Q: The target is a bacterial thioredoxin: MKVLNQDEIKNVMSSGSGIVYFGAPWCKDCKFAKPILEELEKAYLNINFYDVNVDDSEGVRDEYAIRHIPTIFYLKDGKEIYDRVVEPRSKSSIEEGIKKLM

The starting binder is an antibody Fv: VH: EVQLVQSGAEVKKPGASVKVSCKASGYTFTKHLMHWVRQAPGQGLEWIGGINPKSGWTKYRQKFQGRVTMTADTSTSTVYMELSSLRSEDTAVYYCARGGNYDEDPDDDTGLDVWGQGTLVTVSS VL: DVQVTQSPSSLSASVGDRVTITCRSSQSLLDVDGTNYLSWYLHKPGKAPQLLIYEASNRASGVPDRFSGSGSGTDFTLTISSLQPEDFATYYCMQDFTDRDTFGQGTKVEIK

This is the structural model for those sequences.
Amino acid sequence: MKVLNQDEIKNVMSSGSGIVYFGAPWCKDCKFAKPILEELEKAYLNINFYDVNVDDSEGVRDEYAIRHIPTIFYLKDGKEIYDRVVEPRSKSSIEEGIKKLM
Amino acid sequence: EVQLVQSGAEVKKPGASVKVSCKASGYTFTKHLMHWVRQAPGQGLEWIGGINPKSGWTKYRQKFQGRVTMTADTSTSTVYMELSSLRSEDTAVYYCARGGNYDEDPDDDTGLDVWGQGTLVTVSS
Amino acid sequence: DVQVTQSPSSLSASVGDRVTITCRSSQSLLDVDGTNYLSWYLHKPGKAPQLLIYEASNRASGVPDRFSGSGSGTDFTLTISSLQPEDFATYYCMQDFTDRDTFGQGTKVEIK
Repeated sequence: MKVLNQDEIKNVMSSGSGIVYFGAPWCKDCKFAKPILEELEKAYLNINFYDVNVDDSEGVRDEYAIRHIPTIFYLKDGKEIYDRVVEPRSKSSIEEGIKKLM
Repeated sequence: EVQLVQSGAEVKKPGASVKVSCKASGYTFTKHLMHWVRQAPGQGLEWIGGINPKSGWTKYRQKFQGRVTMTADTSTSTVYMELSSLRSEDTAVYYCARGGNYDEDPDDDTGLDVWGQGTLVTVSS
Repeated sequence: DVQVTQSPSSLSASVGDRVTITCRSSQSLLDVDGTNYLSWYLHKPGKAPQLLIYEASNRASGVPDRFSGSGSGTDFTLTISSLQPEDFATYYCMQDFTDRDTFGQGTKVEIK
């Protein structure tokens, strides 16, 4: 997945399309979710998959109302077109939103 | 060398809040998660939550969600746990405990290897 | 949440006895890299808990070799090969496979 810096996060969240994953290396629930997203990226070649490390990004918690990680956004032209997935427990819960981006 | 030193005992009334501090020394404060664990009289250990002191990100046990706030001050190497809307069931010894060093090896899990001395919080009507 | 359950809840033993405590998890604690996210703690009244075993089988620094951990997946065991006077305490297992840690209910080891 493409790792975003601070400026790229703002651009993708305001006008981009695809999946935006918010996580961190210390997050055990992220260790479960991230390999699933990497698998799905290989299956959905026309969808952008973005990776945000919340430790390297100032203000993302408040700006995007993220209270828990991992959190997955589904964007089309900077708009959430599917409910964000918070702390997913299955591949199917993640994949449902991807189908809405197609 | 590695030490966690907690603030002193507190006596509170139901409905009040308490804020317990945990000052770290002897290691790089921002490279380890900090956890809070309590033990009520006659009960076992209960995990409350944890904080990444570098980023301020937290995770809480569901039963404490909405009543607990954990914060970190990197300038003093101190973590705080505030518990609000206190009840008599919140009477316990509260411990801070250090987690593994996620920055050097994020897969290195040493459990809770260093503990504070504990802070008795008494909630009485 | 992941639940961990200890057995027995208490036991009576004499100095020199071999003591075995079990911990069972509601789900596997074995990660894809072969790591089991289970740790064991000793707790005495008036003292802070002390880490004994991490990753199911690794002794923490300064822990005597009479303490050993074993098991994988859902079933784990703490063994004290020859109980010493200082080992009369309550023992806890803890899972940290998820970001919300869970302790077992504890096993009190009492002098017979």

Where do they meet?

A: The site centres on target Trp26, Cys27, Lys28 and Asp29, and takes in Lys31, Glu87 and parts of the stretch from Val54 to Ile69. Numbering is sequential along each chain. Every structure and effect on binding here comes from computation, not experiment.

Q: Light-chain Arg100 forms a salt bridge with target Glu87. Does R100S leave binding unchanged?

A: No, predicted binding goes down. Serine makes no lasting contact, and heavy-chain Lys59 loses its hydrogen bond to the target's Ile69 backbone. The charge pairing probably matters.

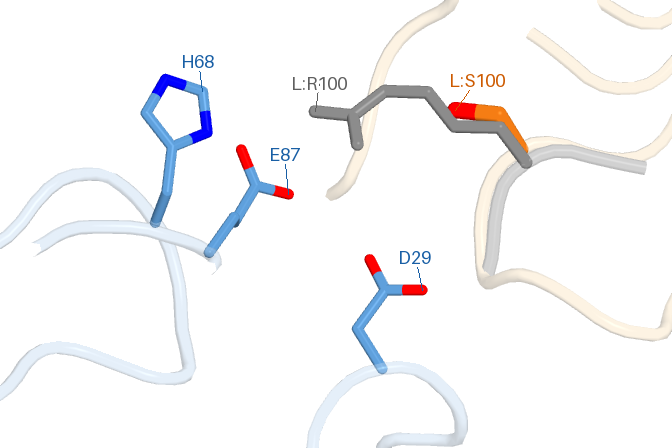
Light-chain R100S, with the old side chain gray, the new one orange, and target Asp29, His68 and Glu87 blue. Only one of the repeated predictions is pictured each time, with dashes for its possible hydrogen bonds; a bond that most other predictions lack is treated as absent in the text.

Q: Heavy-chain Leu33 rests against target Trp26. If L33I were made, would binding suffer?

A: No, it is predicted to hold steady, and the incumbent stays. Isoleucine only grazes Trp26, and heavy-chain Ser55 loses its hydrogen bond to target Asp55, apparently at little cost.

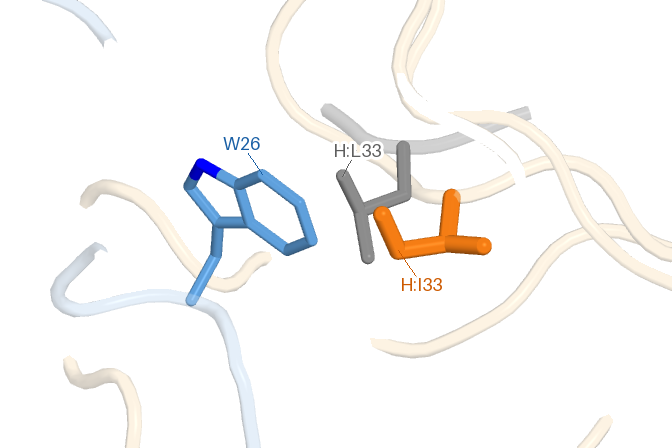
Heavy-chain L33I beside target Trp26.

Q: Will the target be bound less tightly after heavy-chain L33Y, at that same Trp26 contact?

A: Yes, less tightly in the model. Tyrosine still meets Trp26, and the heavy-chain Ser55 bond goes again. Since isoleucine tolerates that loss, the ring's bulk is the likelier problem.

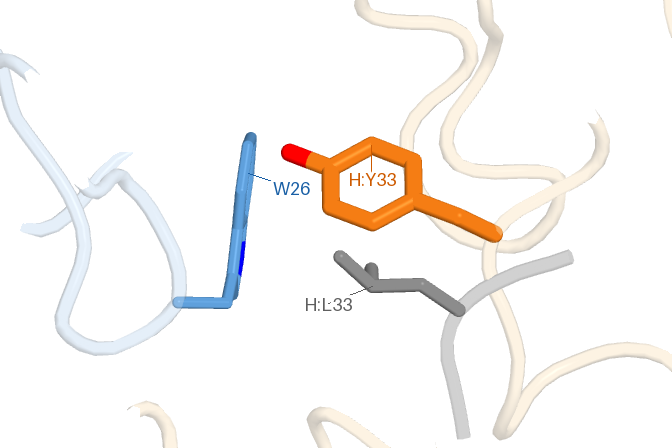
Heavy-chain L33Y beside target Trp26.

Q: Heavy-chain Asp105 has no stable contact. Light-chain Asp99 lies along target Cys27, Lys28 and Asp29, bonding to backbone there despite Asp29's like charge. Is heavy-chain D105E + light-chain D99N stronger or weaker than the incumbent?

A: Neither: it is predicted to be about on par, and is not kept. The glutamate stays idle. The asparagine adds hydrogen bonds to target Asp29 and the Ile69 backbone, but heavy-chain Lys59 loses its salt bridges and backbone bond. Gains and losses may cancel.

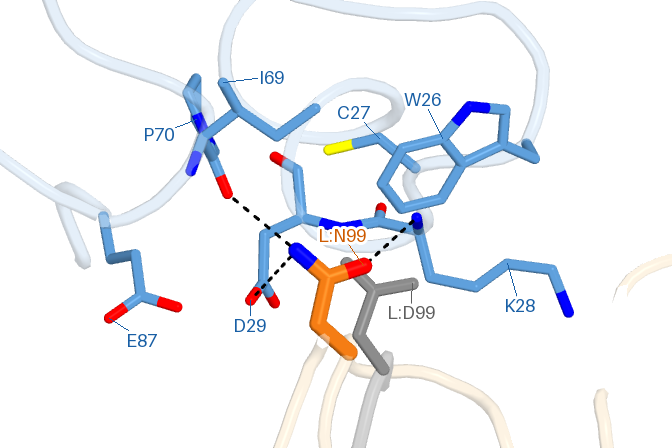
Light-chain D99N with target Cys27, Lys28, Asp29 and Ile69.

Q: Light-chain R100D reverses the charge paired with target Glu87. Is binding increased, decreased or unchanged?

A: Decreased, by prediction. Aspartate finds no partner, and heavy-chain Lys59 again loses its bond to target Ile69. Together with the serine trial, this suggests a preference for positive charge here.

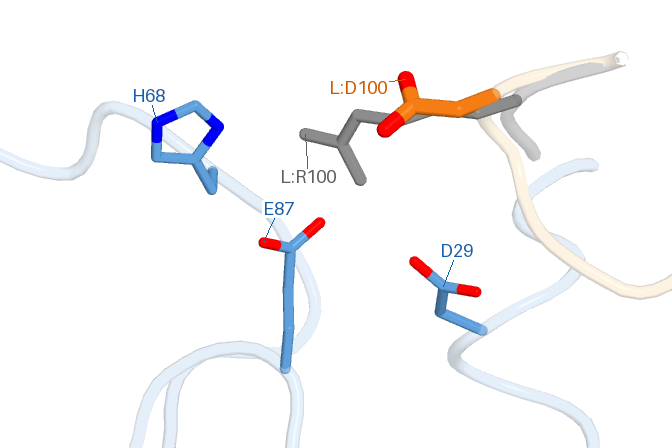
Light-chain R100D near target Asp29, His68 and Glu87.

Q: Heavy-chain Gly56 bonds through its backbone to target Arg61, while heavy-chain Lys59 engages target Asp29, Glu87 and Ile69. With G56Q + K59F, does the binder hold on any differently?

A: Yes, its predicted hold weakens. Glutamine keeps the Arg61 bond, while phenylalanine trades lysine's polar links for contact with target Trp26. Lost salt bridges are a plausible cause, though neither swap is tested alone.

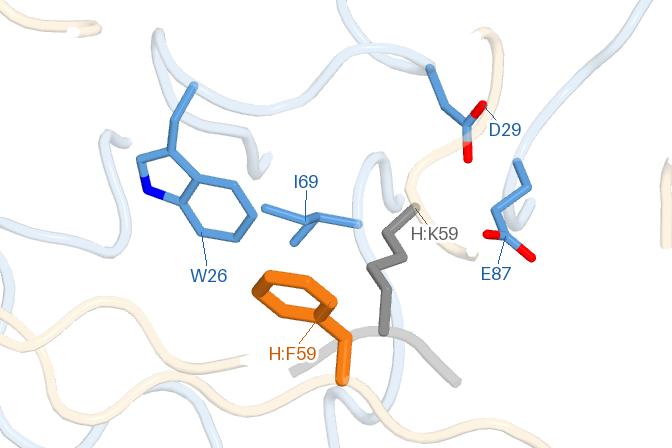
Heavy-chain K59F among target Trp26, Asp29, Ile69 and Glu87.

Q: Heavy-chain Asp107, in CDR-H3, forms a salt bridge with target Lys31. Does D107Y leave binding unchanged?

A: Yes, about unchanged in the model, so aspartate stays. Tyrosine leans on target Trp26 and Lys28, which may offset the missing bridge.

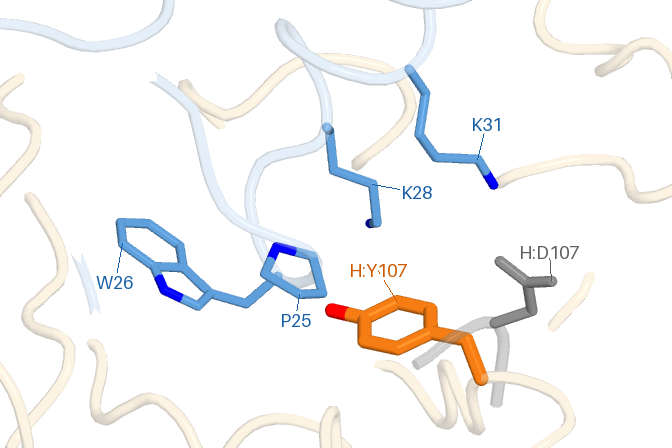
Heavy-chain D107Y with target Trp26, Lys28 and Lys31.

Q: Heavy-chain Trp57 nestles among target Trp26, Val54, Arg61, Ile66, His68 and Ile69, and light-chain Arg100 pairs with target Glu87. Would binding suffer with heavy-chain W57F + light-chain R100S?

A: Yes, it is predicted to suffer badly, and no reliable binding arrangement emerges. R100S alone costs less, so shrinking the ring probably adds to the damage.

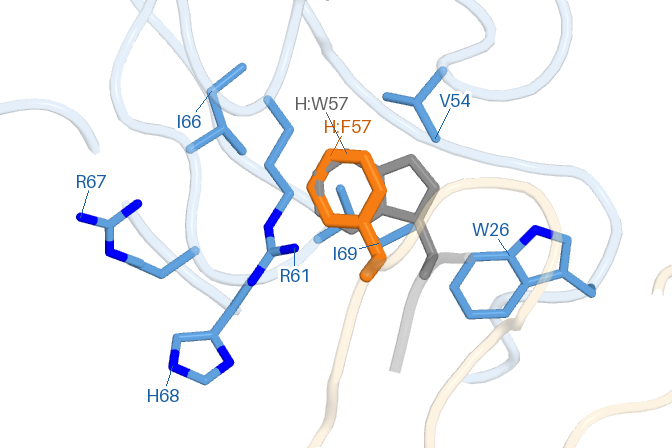
Heavy-chain W57F among target Trp26, Val54, Arg61 and Ile69.

Q: Heavy-chain Pro106 touches target Pro25, and light-chain Asp31 forms a salt bridge with target Lys31. Will the target be bound less tightly after P106S + D31E?

A: No, more tightly by prediction, and this becomes the incumbent. Serine has no lasting contact, glutamate lies against Lys31 without the bridge, and light-chain Tyr37 loses its hydrogen bond to that lysine. These contacts do not explain the gain, and neither swap can be credited alone.

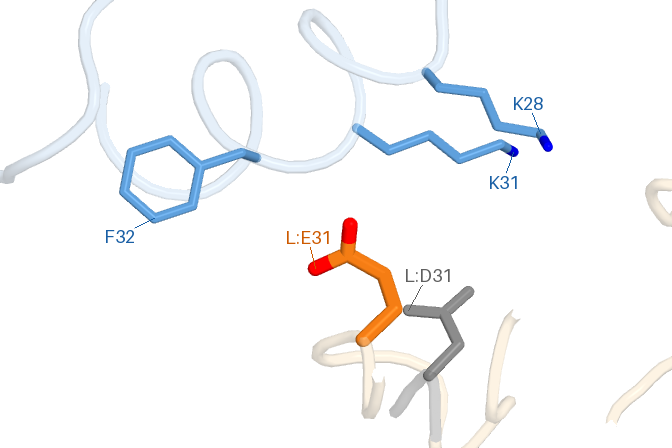
Light-chain D31E beside target Lys28, Lys31 and Phe32.

Q: Light-chain Asp99 hydrogen-bonds to the backbone of target Lys28 and Asp29. Is D99L a stronger or weaker binder than the incumbent?

A: Far weaker in the prediction, which cannot place the binder with confidence. Unlike aspartate or asparagine, leucine has no side-chain group for those bonds, which likely explains it.

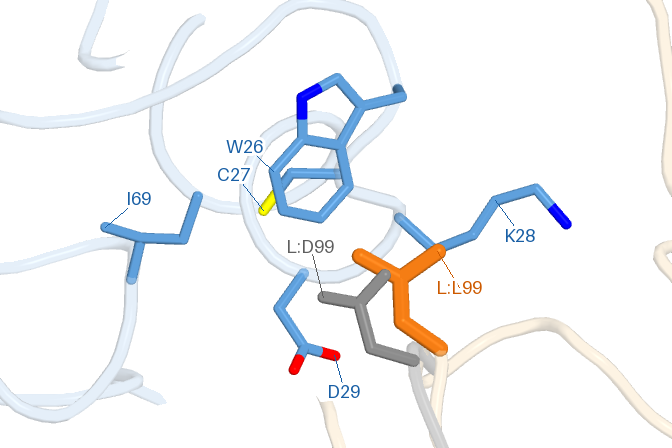
Light-chain D99L, laid onto the earlier design's pose, with target Cys27, Lys28 and Asp29.

Q: Heavy-chain Asn52 touches target Trp26 and now hydrogen-bonds to target Asp55. How would you classify the effect of N52L on binding?

A: As a predicted decrease. Leucine keeps the Trp26 contact without the bond, and heavy-chain Trp57 slips off target His68. A wholly nonpolar side chain may sit poorly near Asp55.

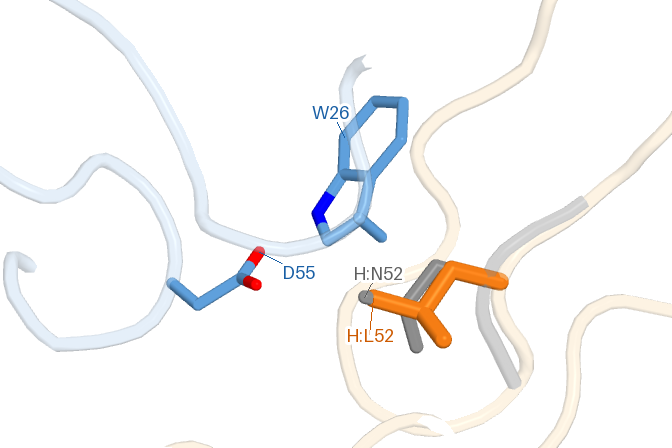
Heavy-chain N52L with target Trp26 and Asp55.

Q: Heavy-chain Ser55 touches and hydrogen-bonds to target Asp55. If we swap in S55R, does the binder hold on any differently?

A: Yes, it is predicted to hold on better, and the swap is kept. Arginine bonds to Asp55's backbone and lies against target Asp55 and Glu58, while its own backbone bonds to target Arg61. A long, positive side chain plausibly suits this acidic patch, even though heavy-chain Asp107 loses its salt bridge and heavy-chain Trp57 leaves target His68.

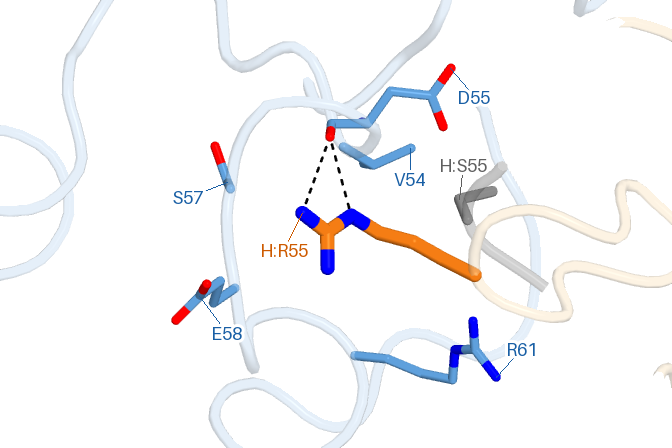
Heavy-chain S55R with target Asp55, Glu58 and Arg61.

Q: Heavy-chain Lys54 only brushes target Asp55. Does K54H leave binding unchanged?

A: No, predicted binding goes up, giving a new incumbent. Histidine settles against Asp55, heavy-chain Lys59 reaches target His68, and light-chain Val32 meets target Pro35. The compact ring may fit better than flexible lysine.

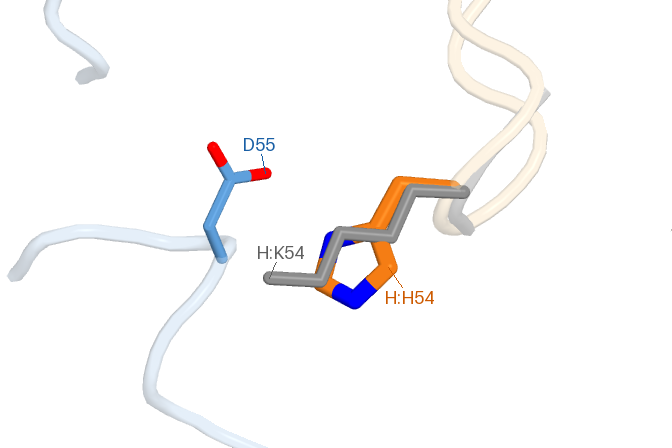
Heavy-chain K54H beside target Asp55.

Q: Heavy-chain Trp57 still touches target Trp26, Val54, Arg61, Ile66 and Ile69, while heavy-chain Glu104 has no regular partner. If W57K + E104K were made, would binding suffer?

A: Yes, severely in the model, with no trustworthy bound structure. Putting a charge in place of a broad ring in this largely nonpolar pocket is the likely cause, though E104K may contribute.

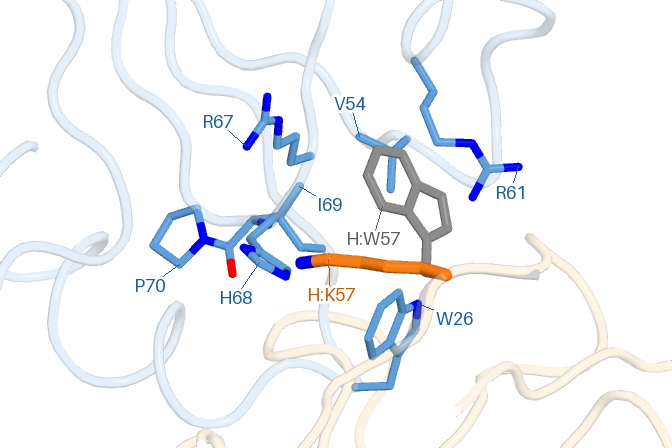
Heavy-chain W57K, laid onto the earlier design's pose, with target Trp26, Val54, Arg61 and Ile69.

Q: Heavy-chain Arg55 now bonds to the backbone of target Val54 and Asp55, beside that tryptophan's pocket. Will the target be bound less tightly after heavy-chain R55L + W57Y?

A: Yes, far less tightly, as computed. Tyrosine keeps tryptophan's neighbours, but leucine touches Val54 and Asp55 without hydrogen bonds, and heavy-chain His54 and Leu33 lose their contacts. Both the missing bonds and the smaller ring could matter.

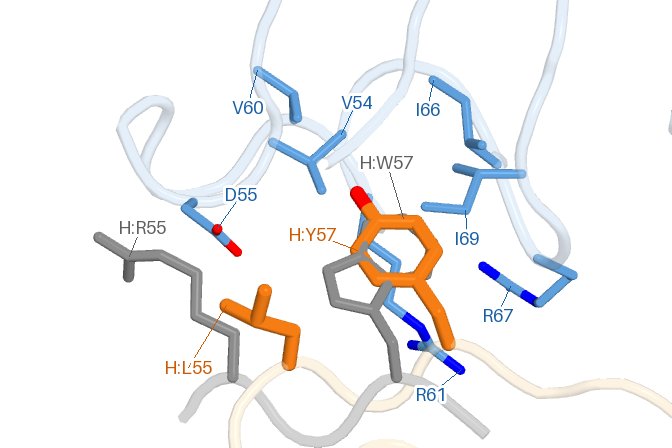
Heavy-chain R55L + W57Y with target Val54, Asp55, Arg61 and Ile69.

Q: Heavy-chain Asn52 now touches only target Trp26, and heavy-chain Gly56 retains its backbone bond to target Arg61. Is N52Y + G56N stronger or weaker than the incumbent?

A: Neither: it is modelled about on par, and is not kept. Tyrosine maintains the Trp26 contact, while the new asparagine merely skims Arg61. Heavy-chain Arg55 trades its bond to target Asp55 for one to target Ser57, so the loop seems able to adjust.

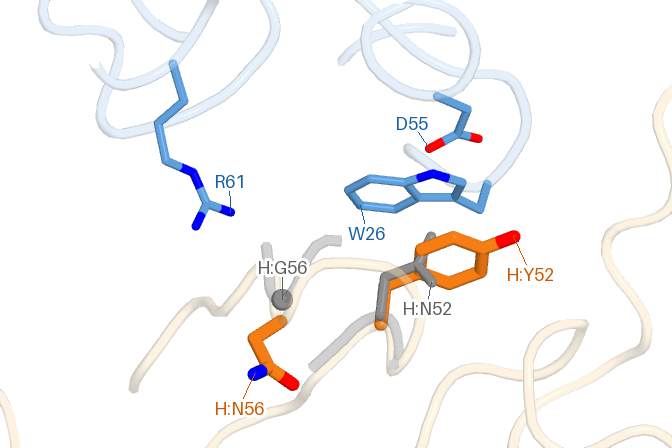
Heavy-chain N52Y + G56N with target Trp26, Asp55 and Arg61.

Q: Heavy-chain W57I replaces the ring lying among target Trp26, Val54, Arg61, Ile66 and Ile69. Is binding increased, decreased or unchanged?

A: Greatly decreased, by prediction. Isoleucine touches target Trp26, Arg67, His68 and Ile69 but misses Val54, Arg61 and Ile66, and heavy-chain His54 and Arg55 lose contacts too. This lone swap suggests that it takes tryptophan's breadth to span the pocket and support the loop.

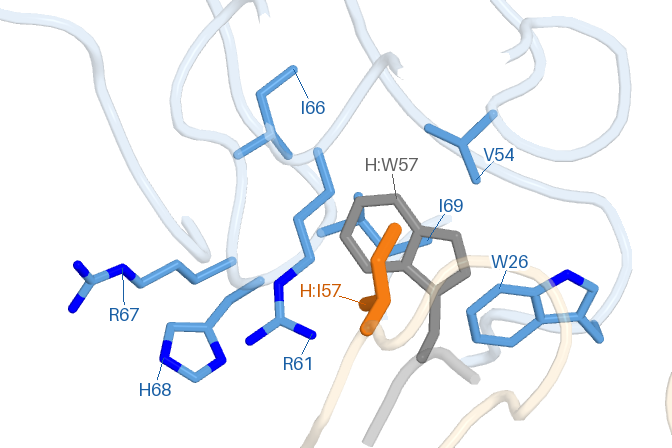
Heavy-chain W57I among target Trp26, Val54, Arg61, Ile66 and Ile69.

Q: Which design is best overall?

A: The one carrying heavy-chain K54H + S55R + P106S and light-chain D31E. It is predicted to bind far better than the start, with a confidently modelled interface.

Its sequence is: VH: EVQLVQSGAEVKKPGASVKVSCKASGYTFTKHLMHWVRQAPGQGLEWIGGINPHRGWTKYRQKFQGRVTMTADTSTSTVYMELSSLRSEDTAVYYCARGGNYDEDSDDDTGLDVWGQGTLVTVSS VL: DVQVTQSPSSLSASVGDRVTITCRSSQSLLEVDGTNYLSWYLHKPGKAPQLLIYEASNRASGVPDRFSGSGSGTDFTLTISSLQPEDFATYYCMQDFTDRDTFGQGTKVEIK

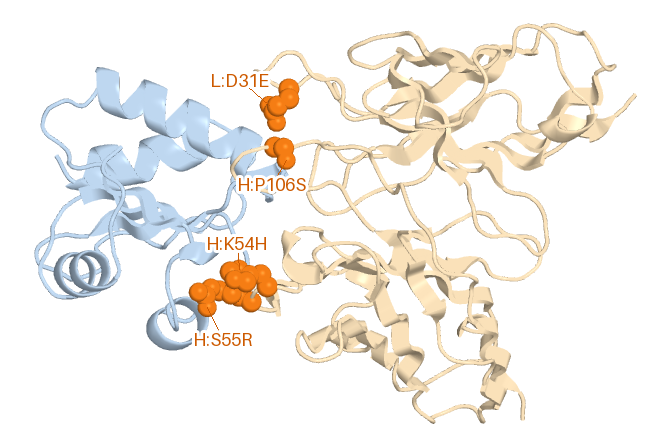
The final complex, with the target pale blue, the binder pale orange and side chains that differ from the start as orange spheres.

Q: What does this target want from a binder?

A: The predictions favor tryptophan at heavy-chain 57, reaching across target Trp26, Val54, Arg61, Ile66 and Ile69. Beside it in CDR-H2, they favor heavy-chain His54 and Arg55 against target Asp55.

At light-chain 99 they favor a small hydrogen-bonding side chain, aspartate or perhaps asparagine, facing the backbone of target Lys28 and Asp29. They also favor positive charge near target Glu87, from light-chain Arg100 and probably heavy-chain Lys59. Heavy-chain Ser106 and light-chain Glu31 are supported only as a pair.

They argue against replacing heavy-chain Trp57, putting leucine at light-chain 99 or heavy-chain 52, placing tyrosine at heavy-chain 33, and removing or reversing the charge at light-chain 100.